Designing a minibinder against an Apioideae BHLH domain-containing protein

The target is a BHLH domain-containing protein from Apioideae, possibly a single domain of it: MKVDEETRGEAYKRSNERLRRKNFADSCSVLQSIVPNLLPKATKERIVSGTIEYIRELEHDISVLEKLKRSISEKLEANSVLFSFGDRGSAVEVRASGGVAFFGIEAEFRRRLVVDIVKVFDKYGVEILAANVAVDEHRRKLVVTVTANVGGGERGKVVIEMIRRDILFV

The starting binder is: NRIRQFTLIANPELNELPVTLARSGDPDDRVTLVIPGLSRSAQYDILEALSGYIAEGLDPEEAARRLREFVRRLREEEEEEQ

All structures and effects on binding here are computed predictions, and none has been measured.

The first trial gives the binder leucine in place of Ile9, valine in place of Ala10 and aspartate in place of Glu48, and the predicted result is a setback. Leu9 and Val10, on the binder's first strand, rest against the target's Ala130 and Ile128. On its first helix, Glu48 pairs with the target's Arg111 and Arg112, whereas the shorter Asp48 reaches only Arg111. The starting design remains the template, the best design so far.

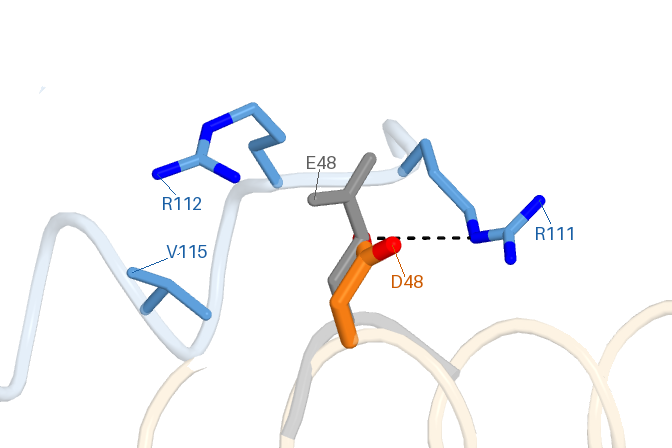
Aspartate (new, orange) in place of Glu48 (old, gray), with the target's Arg111, Arg112 and Val115 (blue). Here and below, any dashes link polar atoms that lie close in one sampled model; the description keeps to bonds found in a majority of the models.

With valine in place of Leu8, the binder's modelled hold is about unchanged. Both residues hydrogen-bond to the target's Ala131 through the backbone, which needs no particular side chain. The template stays.

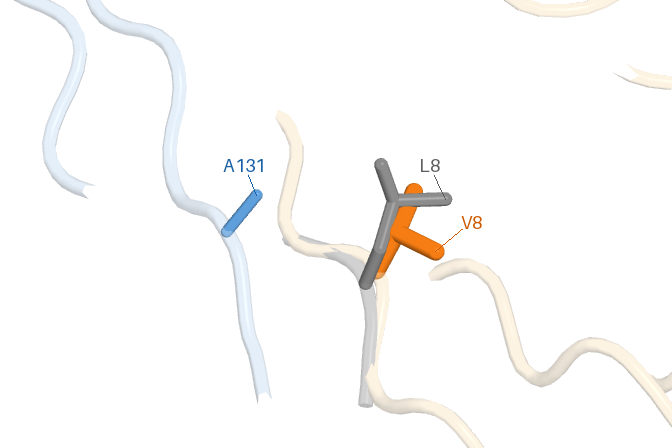
Valine in place of Leu8, with the target's Ala131.

Predicted binding with aspartate in place of Ile9 worsens. Either side chain only grazes the target's Leu129 and Ala130, so the contacts explain little, though a charge may sit poorly beside these nonpolar residues.

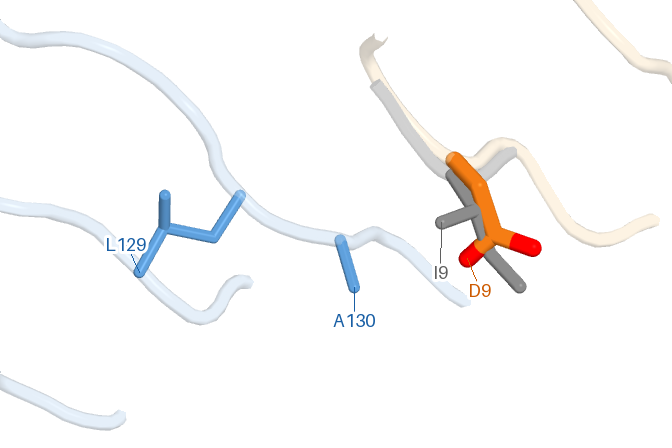
Aspartate in place of Ile9, the old binder laid onto the new pose, with the target's Leu129 and Ala130.

Valine in place of Arg40 is a large predicted setback. Arg40, on the first helix, forms a salt bridge with the target's Asp122, which the short, uncharged valine scarcely reaches. As the only substitution, it suggests that this charge pair is an anchor.

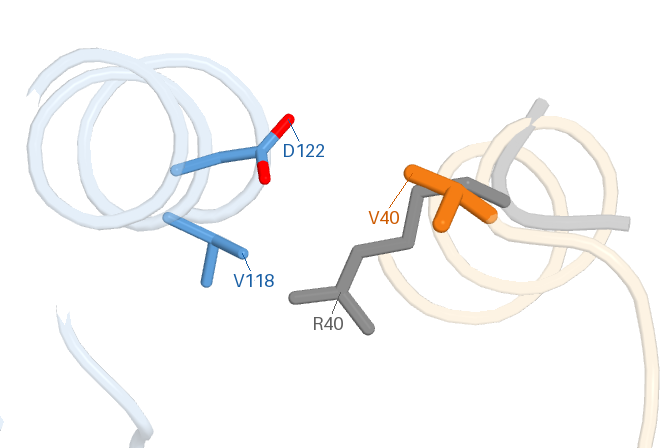
Valine in place of Arg40, with the target's Val118 and Asp122.

With arginine in place of Tyr44, methionine in place of Glu48 and arginine in place of Ile54, the modelled hold loosens sharply. In the template, Tyr44 lies against the target's Val115 and Lys119 and hydrogen-bonds to Asp122, while the binder's Ile54 meets the target's Val135. The variant has no reliable pose, so the damage cannot be traced.

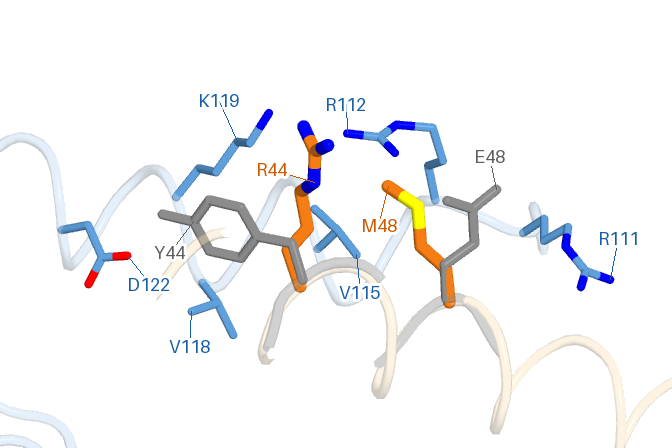
Arginine in place of Tyr44 and methionine in place of Glu48, laid onto the earlier pose, with the target's Arg111, Arg112, Val115, Val118, Lys119 and Asp122.

Predicted binding with leucine in place of Arg4, histidine in place of Tyr44 and isoleucine in place of Leu47 worsens greatly. Leu4 loses the first strand's backbone bond to the target's Val135 and its salt bridge to Glu137. His44 still bonds to the target's Asp122 but gives up the packing of the larger ring. Ile47 trades the target's Val118 for Val115. Any of these could contribute.

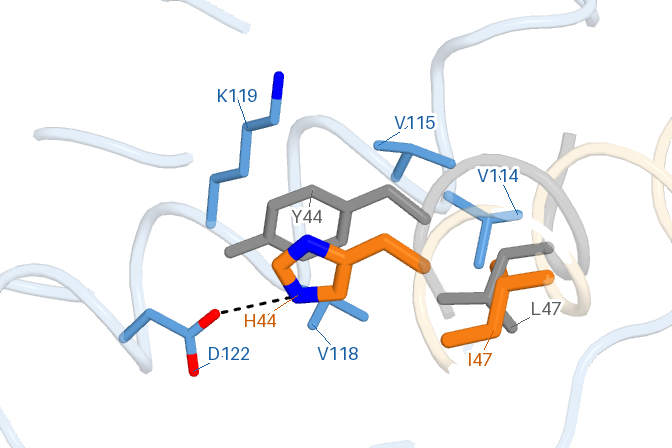
Histidine in place of Tyr44 and isoleucine in place of Leu47, with the target's Val114, Val115, Val118, Lys119 and Asp122.

Glutamate in place of Arg4, phenylalanine in place of Arg40 and serine in place of Glu48 make a predicted setback. All three positions lose their salt bridges, and the pose shifts. Phe40 settles against the target's Gly125, Val126 and Glu127, and the binder's Tyr44 leaves its usual partners. The charge pairs may help position the helix.

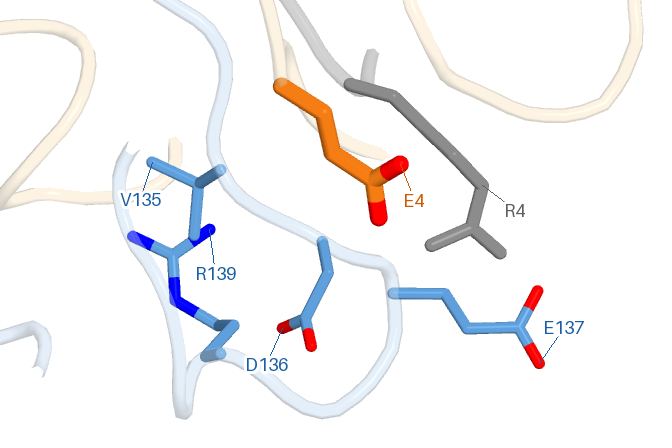
Glutamate in place of Arg4, with the target's Val135, Asp136, Glu137 and Arg139.

With methionine in place of Leu8, the modelled hold is much the same. The flexible side chain keeps the backbone bond to the target's Ala131 and adds no packing, so the template stands.

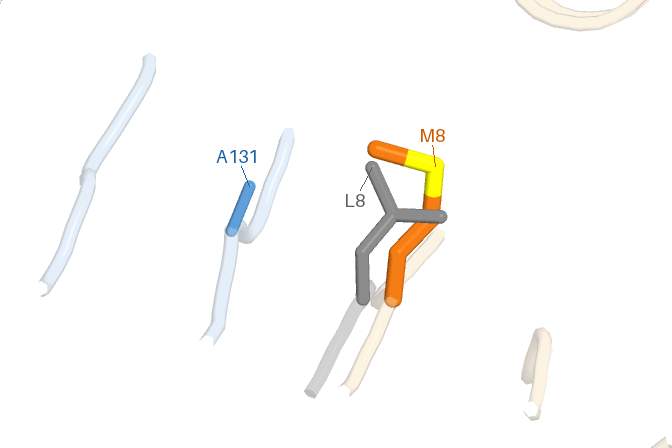
Methionine in place of Leu8, the old binder laid onto the new pose, with the target's Ala131.

Predicted binding with alanine in place of Arg4, phenylalanine in place of Tyr44 and alanine in place of Leu47 worsens greatly, and no dependable pose emerges. Phenylalanine lacks the hydroxyl that can bond to the target's Asp122, and alanine is probably too small to cover its Val114 and Val118 as Leu47 does. Their separate costs are unknown.

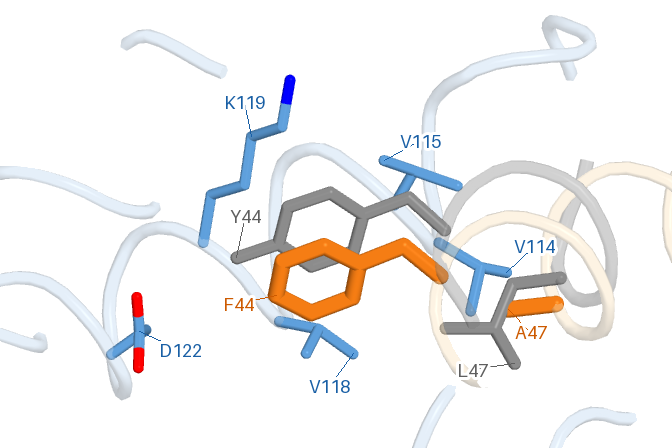
Phenylalanine in place of Tyr44 and alanine in place of Leu47, with the target's Val114, Val115, Val118, Lys119 and Asp122.

Glutamate in place of Gln5 and tyrosine in place of Glu48 amount to a neutral change in the prediction. On the first strand, Glu5 adds a hydrogen bond to the target's Asn132. Tyr48 loses the salt bridges but still lies along the target's Arg111 and Arg112. Either packing suffices there or the substitutions offset each other, and neither is kept.

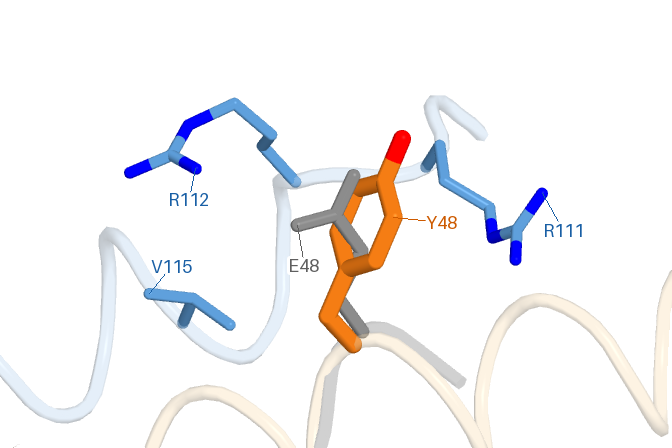
Tyrosine in place of Glu48, with the target's Arg111, Arg112 and Val115.

With methionine in place of Ile9, threonine in place of Glu48 and lysine in place of Ile54, the modelled hold loosens sharply. The pose is too uncertain to interpret, although removing an acid near the target's arginines and putting a charge by its Val135 are both plausible costs.

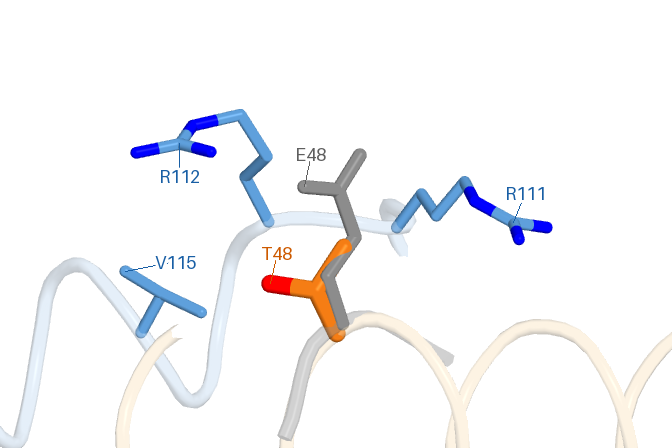
Threonine in place of Glu48, laid onto the earlier pose, with the target's Arg111, Arg112 and Val115.

Predicted binding with alanine in place of Arg2 and phenylalanine in place of Leu8 improves. Position 2, in a loop, only brushes the target with either residue. Phe8 keeps its backbone bond and now packs against the target's Val114, Val118 and Ala131. The ring probably fills nonpolar space that leucine, valine and methionine leave open, though it is not tested alone. Both substitutions enter the template.

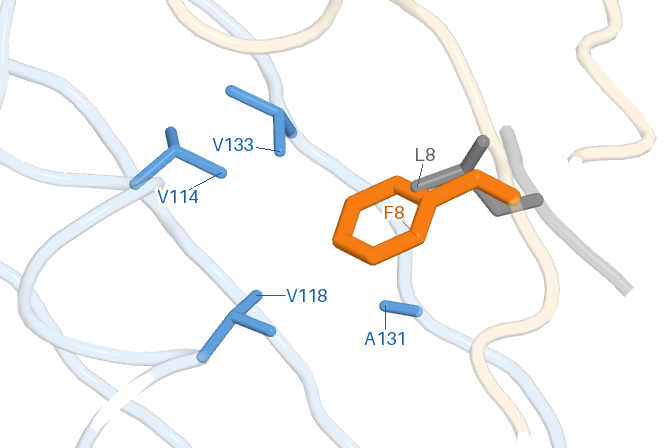
Phenylalanine in place of Leu8, with the target's Val114, Val118, Ala131 and Val133.

Tryptophan in place of Arg40, alanine in place of Leu47 and serine in place of Ala55 make a large predicted setback, with no trustworthy pose. They alter the helix residues that meet the target's Asp122, Val114 and Phe109, respectively. Losing Arg40 is a likely contributor, given the result for valine there.

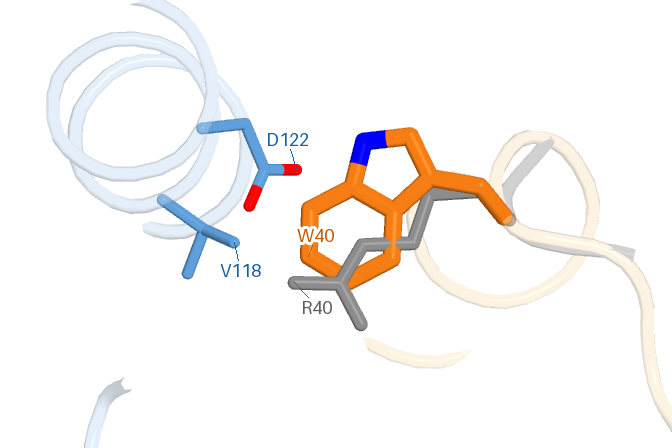
Tryptophan in place of Arg40, laid onto the earlier pose, with the target's Val118 and Asp122.

With asparagine in place of Ala10 and arginine in place of both Tyr44 and Glu48, the modelled hold loosens sharply. The binder finds no convincing pose. Repulsion is a possible cause, since the template puts these helix positions beside the target's positive Arg111, Arg112 and Lys119.

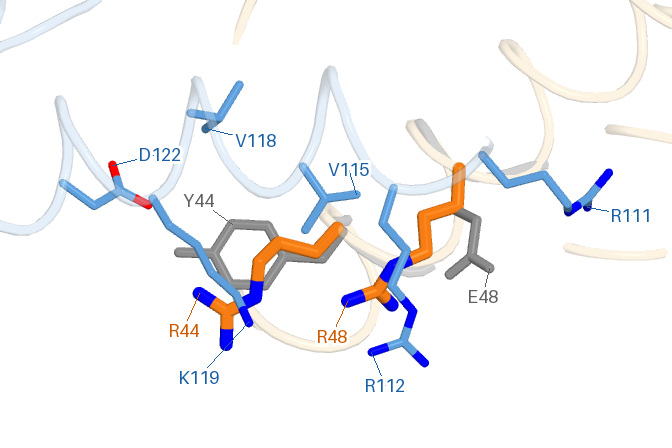
Arginine in place of Tyr44 and Glu48, laid onto the earlier pose, with the target's Arg111, Arg112, Val115, Val118, Lys119 and Asp122.

Predicted binding with valine in place of Phe8 and glutamine in place of Glu48 worsens greatly. Val8 keeps only the backbone bond, and Gln48 touches the target's arginines without pairing charges. Valine matches leucine earlier, but here it replaces a ring with packing to lose. Both losses may count.

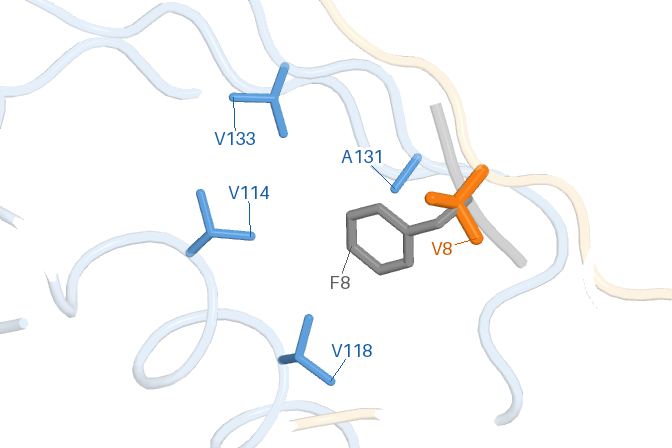
Valine in place of Phe8, with the target's Val114, Val118, Ala131 and Val133.

Phenylalanine in place of Ala10, arginine in place of Glu16 and aspartate in place of Glu48 give a predicted improvement. Phe10 keeps contact with the target's Ile128 and extends to Val118, covering more nonpolar surface. Position 16, on the second strand, makes no lasting contact before or after. Asp48 pairs with the target's Arg111 and bonds to the backbone of Arg112. Aspartate also appears in the first trial's setback, so its effect may depend on its companions. All three join the template.

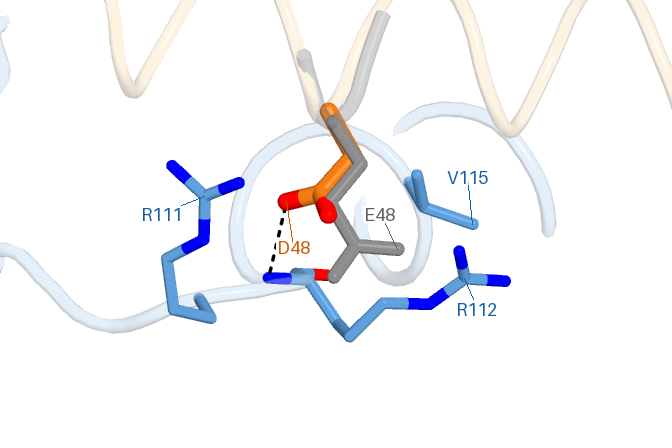
Aspartate in place of Glu48, with the target's Arg111, Arg112 and Val115.

With threonine in place of Pro18, the modelled hold tightens. Neither residue steadily touches the target, so direct contacts do not explain the gain. Threonine suits a strand better than proline and may help the binder's second strand settle. Elsewhere, the binder's Phe8 gains contact with the target's Val133, while its Phe10 loses a backbone bond. Thr18 is carried forward.

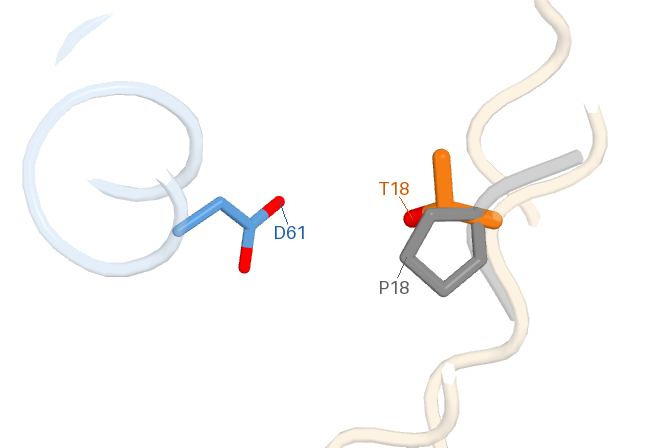
Threonine in place of Pro18, the old binder laid onto the new pose, with the target's Asp61.

Predicted binding with aspartate in place of Gln5, glutamine in place of Arg16 and methionine in place of Ile54 holds about steady. Asp5 lacks the hydrogen bond Gln5 now makes to the target's Asn132, and Gln16 loses the salt bridge Arg16 now forms with the target's Glu57. Met54, like isoleucine, covers the target's Val133, Ala134 and Val135. The lost polar contacts seem dispensable in this combination, and the template stays.

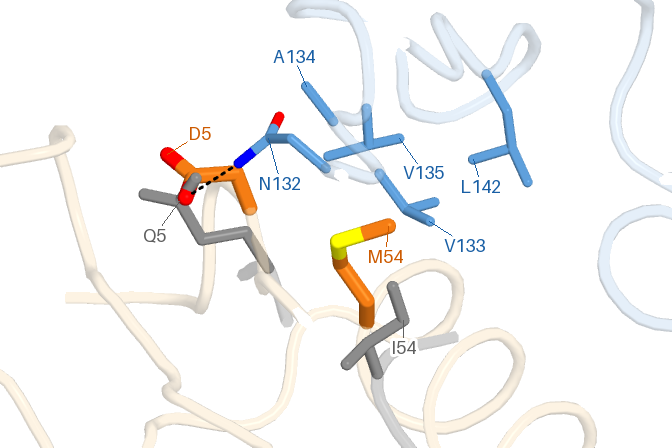
Methionine in place of Ile54 and aspartate in place of Gln5, with the target's Asn132, Val133, Ala134, Val135 and Leu142.

The best design carries Ala2, Phe8, Phe10, Arg16, Thr18 and Asp48. It has a confidently modelled interface and is predicted to bind far better than the start: NAIRQFTFIFNPELNRLTVTLARSGDPDDRVTLVIPGLSRSAQYDILDALSGYIAEGLDPEEAARRLREFVRRLREEEEEEQ

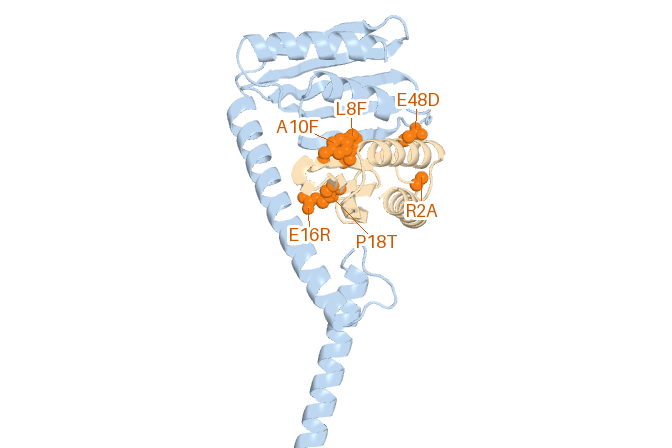
The final complex, with the target pale blue, the binder pale orange and side chains that differ from the start as orange spheres.

The predictions favor a binder whose first strand pairs, backbone to backbone, with the target's Ala131, Val133 and Val135. They favor aromatic rings at binder positions 8 and 10, over the nonpolar patch formed by the target's Val114, Val118 and Ile128, and threonine over proline at position 18.

On the binder's helix, they favor arginine at 40 and tyrosine at 44, both engaging the target's Asp122, with sizeable nonpolar residues at 47 and 54. An acid at 48 suits the target's Arg111 and Arg112, though tyrosine is tolerated in one combination. The clearest things to avoid, each tested alone, are valine in place of Arg40 and aspartate in place of Ile9. Positive charges at 44, 48 or 54 and alanine at 47 also look unfavorable, but that evidence comes only from combined substitutions.